# Shaping an antibody against an Actinomycetota antitoxin

Target, an antitoxin from Actinomycetota: MNEKLDAISDQLRTISDDLADIAIEALREAIDDKEFSGKRPEVERRVTRARRAVDKAAGILNESPGPSSP

Starting antibody Fv: VH: EVQLVESGGGVVQPGRSLRLSCAASGFTLSDYHMHWVRQAPGKGLEWVAVIISGTGKKYYADSVKGRFTISRDNSKSTLYLQMNNLRAEDTAVYYCARGIDPEKLSSAQLDHVFFYWGQGTLVTVSS VL: QSVLTQPPSVSAAPGQKVTISCSGSSSDLLILDISWYQQLPGTAPKLLIYDNDQRPSGIPDRFSGSKSGTSATLGITGLQTGDEADYYCGTLDVRRMAYVFGGGTKLTVL

The two are predicted to dock like this:
Amino acid sequence: MNEKLDAISDQLRTISDDLADIAIEALREAIDDKEFSGKRPEVERRVTRARRAVDKAAGILNESPGPSSP
Amino acid sequence: EVQLVESGGGVVQPGRSLRLSCAASGFTLSDYHMHWVRQAPGKGLEWVAVIISGTGKKYYADSVKGRFTISRDNSKSTLYLQMNNLRAEDTAVYYCARGIDPEKLSSAQLDHVFFYWGQGTLVTVSS
Amino acid sequence: QSVLTQPPSVSAAPGQKVTISCSGSSSDLLILDISWYQQLPGTAPKLLIYDNDQRPSGIPDRFSGSKSGTSATLGITGLQTGDEADYYCGTLDVRRMAYVFGGGTKLTVL
Repeated sequence: MNEKLDAISDQLRTISDDLADIAIEALREAIDDKEFSGKRPEVERRVTRARRAVDKAAGILNESPGPSSP
Repeated sequence: EVQLVESGGGVVQPGRSLRLSCAASGFTLSDYHMHWVRQAPGKGLEWVAVIISGTGKKYYADSVKGRFTISRDNSKSTLYLQMNNLRAEDTAVYYCARGIDPEKLSSAQLDHVFFYWGQGTLVTVSS
Repeated sequence: QSVLTQPPSVSAAPGQKVTISCSGSSSDLLILDISWYQQLPGTAPKLLIYDNDQRPSGIPDRFSGSKSGTSATLGITGLQTGDEADYYCGTLDVRRMAYVFGGGTKLTVL
């Protein structure tokens, strides 16, 4: 059981890193665009929300069992 | 109640090393970006380093890269800053700060907002 | 040599309004949102404004923020002597993946 949860947590961390890389790429492409508007690209905002959800899921899988965990 | 308490500051000679600690309570360290920010006497704020929530990736200001190492020990709820090869320009009050709450669906901007700060610890690098 | 430029000082009388500017050296520096911090004498900084214009709980609405183009502004109305402090803007510099603060602005209430 714990080995399976640890494996899933590791996969989520890898997905989180990939999403972070995509978000950074989107920001840099926007900055380097000849017609840069000064606004964050919508795709970056969406990817960042997804990354946070993945990080939250990974955090839940790593919660220590305890008598008063939330 | 989130609390951050820095310690380990002091007076050291140039070229020496010092390790700062930040005792954290009221939250799980690995769930948040954790930062060090410093302020030289009479000067402004300078961001020093971050350890990223979850993955533990580390980023540093150019002024300290290669000399300082940020780390954390989740079992002790403690953030560290190892400072090697200290220089006079490293003289400052060092604050630890907690980044934004990742549990709320907020914009990416909240990942890099210093919502909680410690009281600071003074490091003086002097002959 | 801060990449975020603030006036070194501003002053106004109690009850008056003041604005503090924060300008980026280029438009790409301000692609992400700006935060503002207050540092009262002898204390740690405190978050005043995040996401350009949002106040955390406990910050009165006489503090306001905005961002337009390459510039951000902190506004303070109804000045009180307790507002005498240093004020800093800050944002993430995406090219360096490093956080940057403005040089700071000293507010004097006369």

The site is mostly helical. It offers a hydrophobic strip (target Ile24, Leu27, Ile31), basic residues (target Arg40, Arg51, Arg52, Lys56) and scattered acids (target Asp17, Asp32, Glu44, Asp55). Initially, the light chain covers the strip while the heavy-chain loop CDR-H3 meets the arginines. Numbering runs sequentially along each chain.

Nothing here comes from an assay: all structures and effects on binding are computed predictions. Each mutant is built from, and compared with, the best design so far, called the incumbent.

## 1. Heavy-chain Glu103

Does aspartate in place of heavy-chain Glu103 improve binding? This CDR-H3 glutamate only grazes target Lys56.

Prediction: No, binding stays about the same, and the incumbent remains. Aspartate also just grazes the lysine, so shortening a marginal acid probably changes little. Heavy-chain Ser107 loses its backbone hydrogen bond to target Arg52 without evident cost.

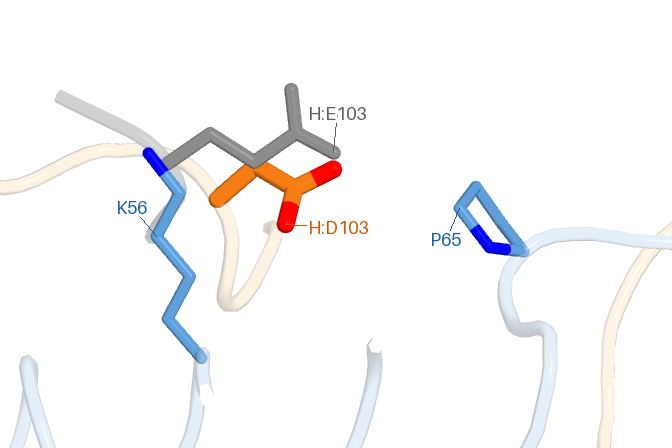
Aspartate (orange) in place of heavy-chain Glu103 (gray), with target Lys56 and Pro65 (blue). These views use one predicted model apiece and draw its polar contacts as dashes; a bond that most other predictions lack is treated as absent in the text.

## 2. Heavy-chain Ser53

Is alanine in place of heavy-chain Ser53 bad news for binding? The serine, in CDR-H2, lightly brushes target Asp55.

Prediction: Neither good nor bad, so serine stays. Alanine makes no lasting target contact, while heavy-chain Thr55 settles against target Asp17. The serine hydroxyl seems to contribute little in this design.

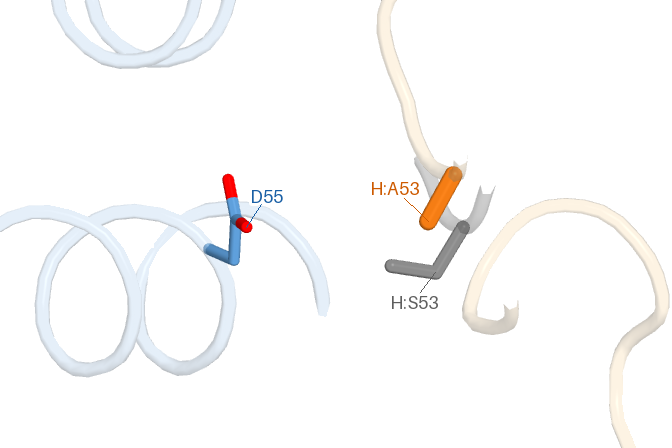
Alanine in place of heavy-chain Ser53, with target Asp55.

## 3. Heavy-chain Ser106 and Gln109

What is the likely effect of threonine in place of heavy-chain Ser106 and leucine in place of heavy-chain Gln109? In CDR-H3, the serine skims target Arg52 and the glutamine hydrogen-bonds to target Arg40.

Prediction: Likely no real change, and neither is kept. A backbone hydrogen bond to target Arg52 appears at the threonine and disappears at heavy-chain Ser107. Leucine rests against target Ala23 and Ile24, perhaps offsetting the lost glutamine bond.

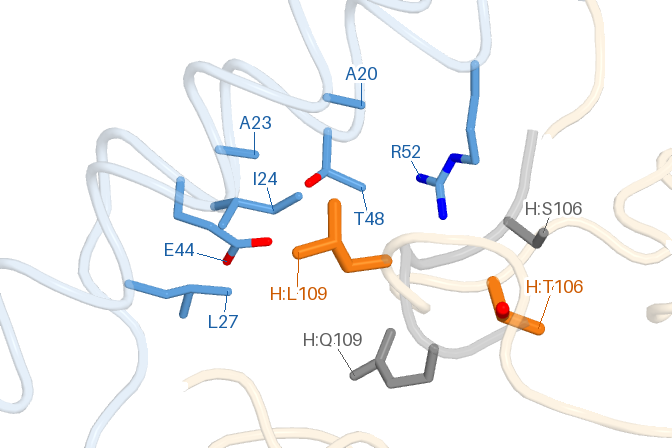
Threonine and leucine in place of heavy-chain Ser106 and Gln109, with target Ala23, Ile24 and Arg52, the old binder overlaid on the new pose.

## 4. Heavy-chain Ala108

Does valine in place of heavy-chain Ala108 strengthen binding? This CDR-H3 alanine makes a backbone hydrogen bond to target Arg52.

Prediction: No, binding is much the same, and the incumbent stands. Valine lies against target Thr48 and Arg52, and heavy-chain Thr55 meets target Asp17. This packing may balance the backbone bonds to the arginine lost here and at heavy-chain Ser107.

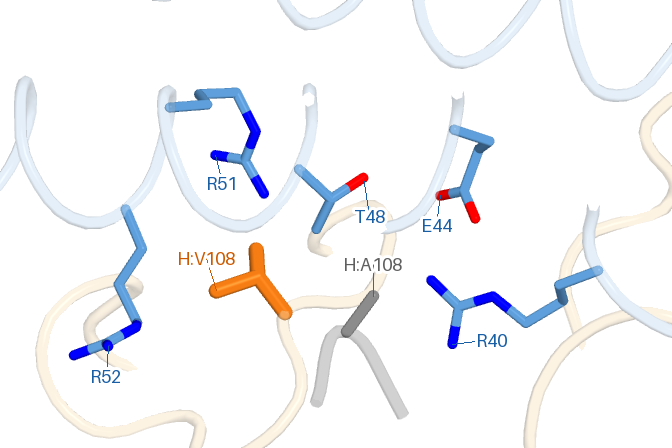
Valine in place of heavy-chain Ala108, with target Thr48 and Arg52.

## 5. Heavy-chain His33

Is tyrosine in place of heavy-chain His33 bad news for binding? The histidine, in CDR-H1, has no persistent target contact.

Prediction: No, it is very good news, a large gain that makes this mutant the incumbent. Tyrosine leans on target Arg51, plausibly because its longer aromatic side chain can reach the arginine. CDR-H2 may help too: heavy-chain Ser53 now hydrogen-bonds to target Asp55, and heavy-chain Thr55 gains packing and a backbone hydrogen bond with target Asp17. Heavy-chain Ser107 gives up its bond to target Arg52.

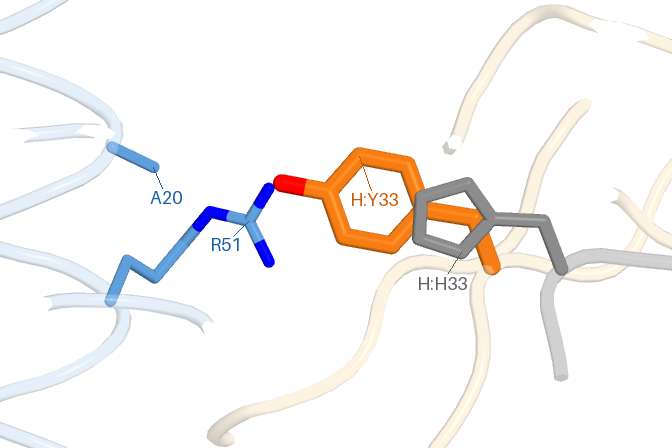
Tyrosine in place of heavy-chain His33, with target Ala20 and Arg51.

## 6. Heavy-chain Leu105

What is the likely effect of glycine in place of heavy-chain Leu105? This CDR-H3 leucine has no stable contact with the target.

Prediction: Likely a loss in binding, so the incumbent holds. Glycine finds no partner either. Heavy-chain Glu103 and Ser107 gain contacts with target Lys56 and Arg52 respectively, but heavy-chain Ser53 loses its bond to target Asp55, and heavy-chain Thr55 its packing against target Arg13. Added loop flexibility may be responsible; no local contact explains the loss.

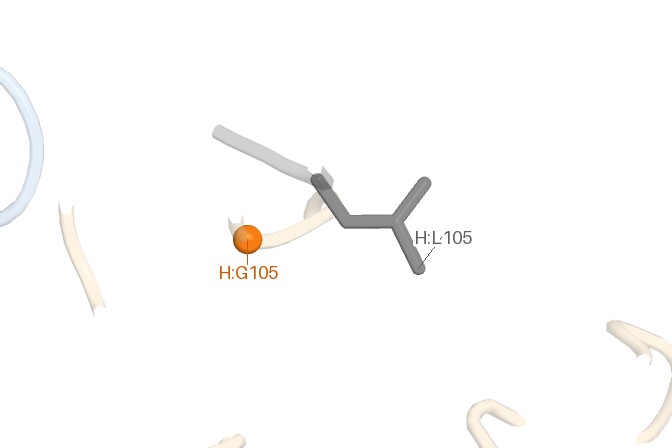
Glycine in place of heavy-chain Leu105, the old binder overlaid on the new pose, with no target residue near enough to draw.

## 7. Heavy-chain Pro102

Does asparagine in place of heavy-chain Pro102 make the antibody bind better? The proline, in CDR-H3, sits against target Arg52.

Prediction: No, binding stays about level, and proline is retained. Asparagine keeps no regular target contact, which suggests that the proline's packing is worth little.

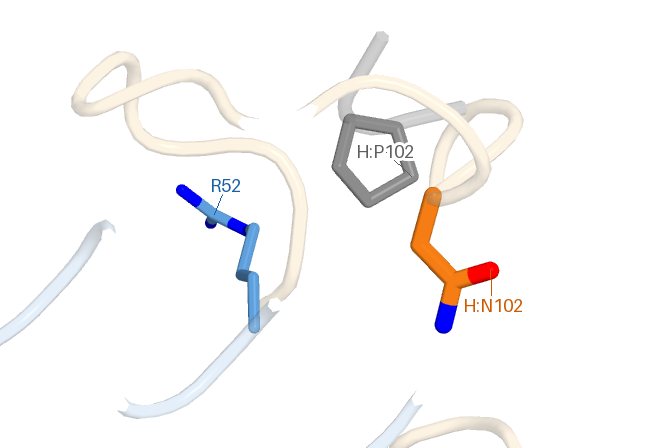
Asparagine in place of heavy-chain Pro102, with target Arg52.

## 8. Heavy-chain Thr55 and light-chain Arg95

Is it bad news to put asparagine in place of heavy-chain Thr55 and tyrosine in place of light-chain Arg95? The threonine contacts target Arg13 and hydrogen-bonds to target Asp17. The CDR-L3 arginine touches target Ile31, makes a backbone hydrogen bond to target Arg28 and forms a salt bridge with target Asp32.

Prediction: Neither good nor bad, and the incumbent continues. Asparagine still bonds to target Asp17, while tyrosine lies against target Arg28 and Ile31 and hydrogen-bonds to target Asp32. The antibody shifts, gaining CDR-H3 contacts and shedding some in CDR-H1 and CDR-H2, apparently an even trade.

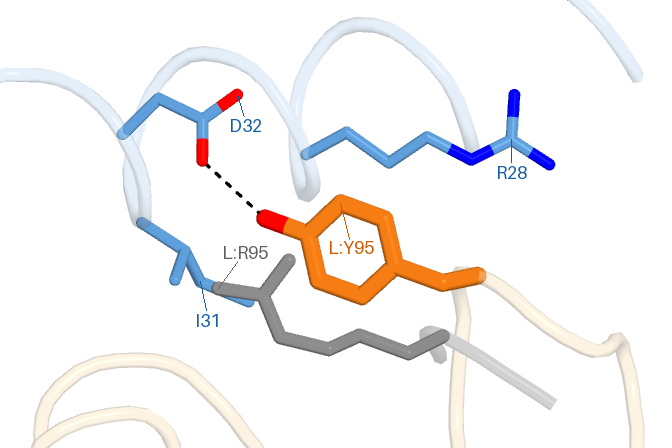
Tyrosine in place of light-chain Arg95, with target Arg28, Ile31 and Asp32.

## 9. Light-chain Val94

What should we expect from threonine in place of light-chain Val94? This CDR-L3 valine touches target Leu27 and makes a backbone hydrogen bond to target Arg28.

Prediction: Likely a gain in binding, and this mutant becomes the incumbent. Threonine, similar in shape but more polar, keeps the backbone bond and meets target Ile24. The antibody repositions, bringing heavy-chain Ile52 against target Asp17 and heavy-chain Leu105 against target Thr48 and Arg51. Losses include the salt bridge from heavy-chain Asp111 to target Arg52. The benefit may come from overall fit, since no new bond to the hydroxyl appears.

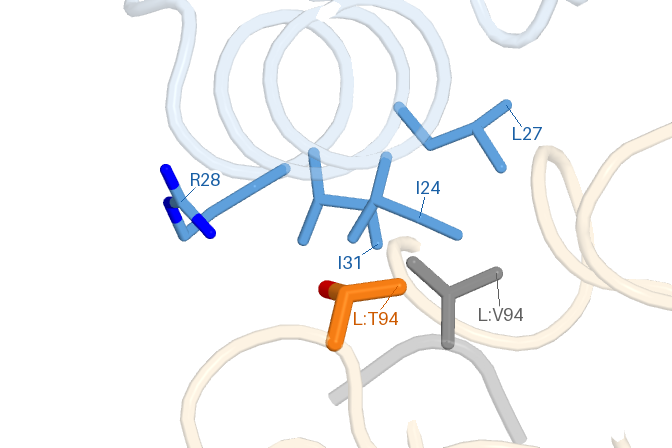
Threonine in place of light-chain Val94, with target Ile24, Leu27 and Arg28.

## 10. Heavy-chain Ser53 and Pro102

Do asparagines in place of heavy-chain Ser53 and Pro102 improve binding? The serine now only brushes target Asp17 and Arg51, and the proline grazes target Arg52 and Asp55.

Prediction: No, binding hardly moves, and neither is adopted. Heavy-chain Asn53 hydrogen-bonds to target Asp55, while heavy-chain Asn102 remains marginal. Heavy-chain Ala108 gains a backbone bond to target Thr48, but heavy-chain Leu105 leaves target Arg51, so the changes may cancel.

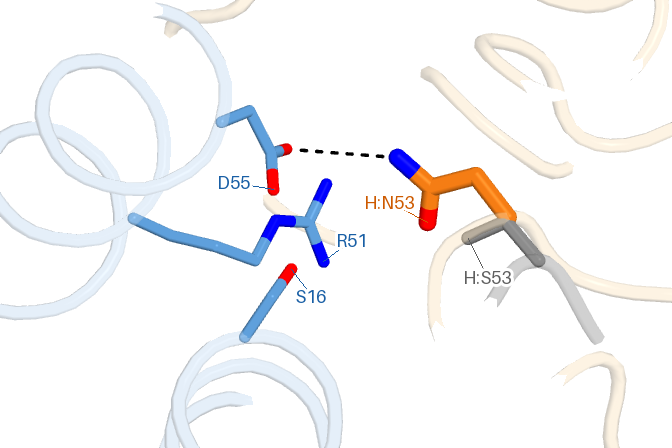
Asparagine in place of heavy-chain Ser53, with target Ser16, Arg51 and Asp55.

## 11. Heavy-chain Pro102 and Leu105

Is it bad news to put aspartate in place of heavy-chain Pro102 and glycine in place of heavy-chain Leu105? The proline scarcely reaches target Arg52 and Asp55. The leucine now rests on target Thr48, Arg51 and Arg52, with a backbone hydrogen bond to the last.

Prediction: No, it is good news, and both mutations enter the incumbent. Aspartate forms a salt bridge with target Lys56, while glycine only skims target Arg49 and Arg52. Heavy-chain Ser53 and Ser107 regain bonds to target Asp55 and Arg52 respectively, though some packing on the hydrophobic strip goes.

An acid suits this basic patch, and a flexible loop may help position it. However, aspartate is untested alone, and glycine alone is unfavorable in mutant 6, so the gain belongs to the pair.

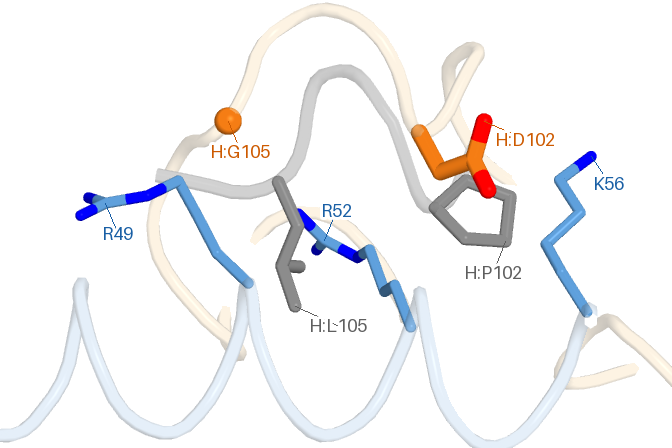
Aspartate and glycine in place of heavy-chain Pro102 and Leu105, with target Arg49, Arg52 and Lys56, the old binder overlaid on the new pose.

## 12. Heavy-chain Ala108

What is the likely effect of lysine in place of heavy-chain Ala108? The alanine now makes backbone hydrogen bonds to target Glu44 and Thr48.

Prediction: Likely a large loss, so alanine stays. Lysine exchanges those bonds for a backbone bond to target Arg52, and heavy-chain Ser107 loses its bonds to target Glu44 and Arg52. Since valine is tolerated in an earlier background, the trouble may be a long, positive side chain among the target's arginines.

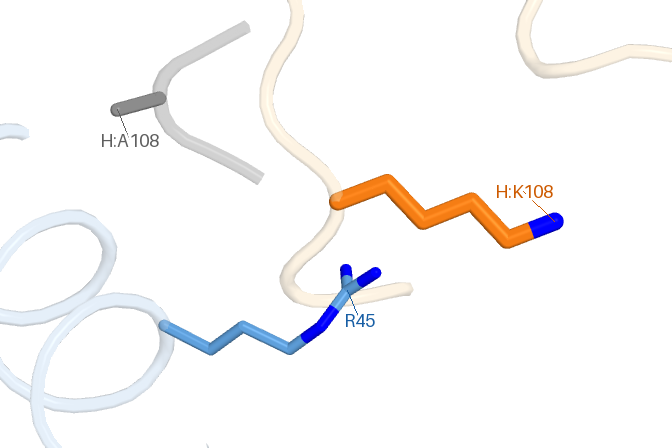
Lysine in place of heavy-chain Ala108, with target Arg45, the old binder overlaid on the new pose.

## 13. Heavy-chain Asp111 and light-chain Leu92

Does binding improve with glutamate in place of heavy-chain Asp111 and glutamine in place of light-chain Leu92? The CDR-H3 aspartate forms salt bridges with target Arg51 and Arg52; the CDR-L3 leucine grazes target Ile24.

Prediction: No, binding is far worse, and the incumbent is unchanged. Glutamate holds target Arg52 but loses the bridge to target Arg51, and glutamine finds no steady partner. The pose moves, breaking CDR-H3 bonds to target Glu44. The longer acid may fit poorly, or the polar glutamine may unsettle its loop; their effects cannot be separated.

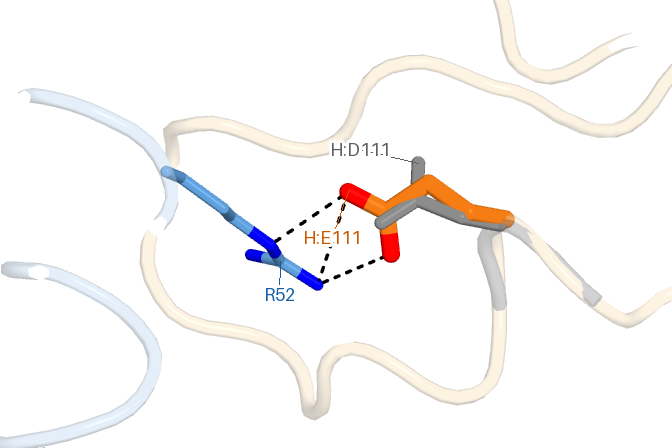
Glutamate in place of heavy-chain Asp111, with target Arg52, the old binder overlaid on the new pose.

## 14. Heavy-chain Gly26 and Tyr32

Are aspartate in place of heavy-chain Gly26 and leucine in place of heavy-chain Tyr32 bad news? In CDR-H1, the glycine has no lasting target contact, while the tyrosine hydrogen-bonds to target Lys56.

Prediction: Neither good nor bad, so both are set aside. Neither new residue engages the target, though light-chain Asp33 gains packing against target Arg40. The tyrosine's bond seems dispensable, perhaps because heavy-chain Asp102 also holds that lysine.

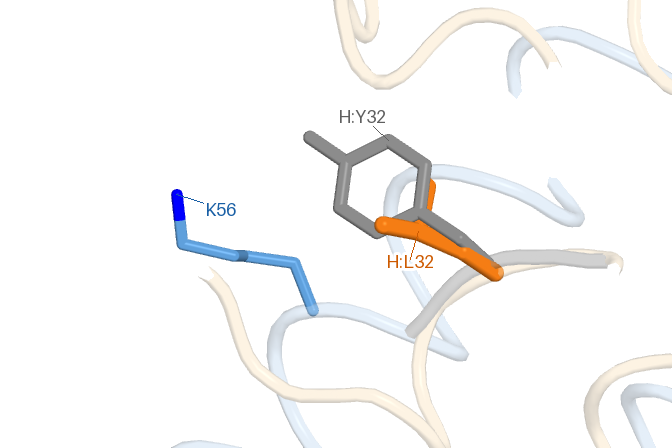
Leucine in place of heavy-chain Tyr32, with target Lys56.

## 15. Heavy-chain Ser53 and Ser107

What should we expect from proline in place of heavy-chain Ser53 and tyrosine in place of heavy-chain Ser107? The first serine hydrogen-bonds to target Asp55; the second bonds to target Glu44 and has a backbone bond with target Arg52.

Prediction: Likely a large loss, and the incumbent stays. Proline merely brushes target Asp55, and tyrosine hardly reaches target Arg52. The antibody shifts, gaining light-chain packing but losing the contact of heavy-chain Tyr33 with target Arg51 and CDR-H2 contacts with target Asp17. Alanine and asparagine are tolerated earlier at heavy-chain position 53, so proline's rigidity, tyrosine's bulk or both may be responsible.

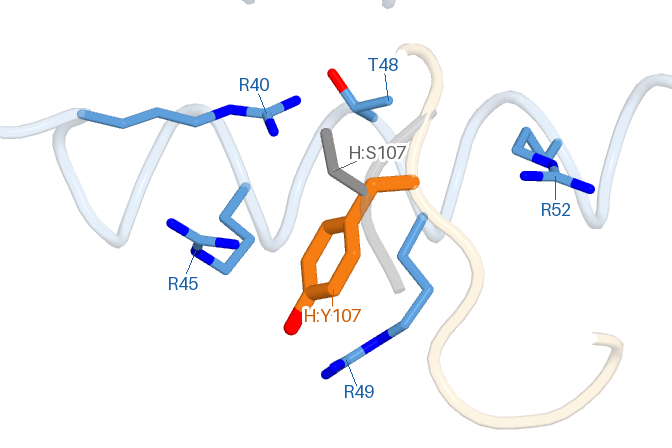
Tyrosine in place of heavy-chain Ser107, with target Arg45, Thr48 and Arg52, the old binder overlaid on the new pose.

## What this target wants

The best design overall: VH: EVQLVESGGGVVQPGRSLRLSCAASGFTLSDYYMHWVRQAPGKGLEWVAVIISGTGKKYYADSVKGRFTISRDNSKSTLYLQMNNLRAEDTAVYYCARGIDDEKGSSAQLDHVFFYWGQGTLVTVSS VL: QSVLTQPPSVSAAPGQKVTISCSGSSSDLLILDISWYQQLPGTAPKLLIYDNDQRPSGIPDRFSGSKSGTSATLGITGLQTGDEADYYCGTLDTRRMAYVFGGGTKLTVL

It carries tyrosine in place of heavy-chain His33, aspartate in place of heavy-chain Pro102, glycine in place of heavy-chain Leu105 and threonine in place of light-chain Val94. It is predicted to bind far better than the start, with a confidently modelled interface.

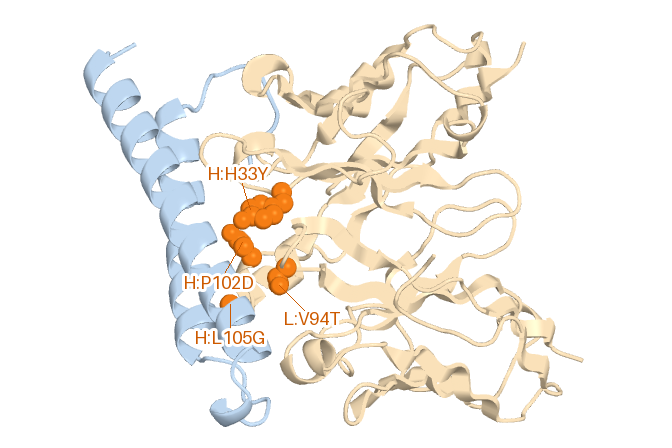
The final complex, with the target pale blue, the binder pale orange and side chains that differ from the start as orange spheres.

At the basic patch, the predictions favor an aromatic ring and short acids: heavy-chain Tyr33 against target Arg51, heavy-chain Asp111 bridging target Arg51 and Arg52, and heavy-chain Asp102, introduced together with heavy-chain Gly105, pairing with target Lys56. Small residues at heavy-chain positions 53, 55, 107 and 108 supply hydrogen bonds to target Asp55, Asp17, Glu44 and Thr48.

Along the hydrophobic strip, the favored design uses nonpolar light-chain Ile31, Leu32 and Met97, plus the compact light-chain Thr94. Salt bridges border it, from light-chain Asp33 to target Arg40, light-chain Arg95 to target Asp32 and heavy-chain Lys57 to target Asp21.

The predictions disfavor lysine at heavy-chain position 108, heavy-chain Gly105 alone in the background tested, heavy-chain Glu111 combined with light-chain Gln92, and heavy-chain Pro53 combined with heavy-chain Tyr107.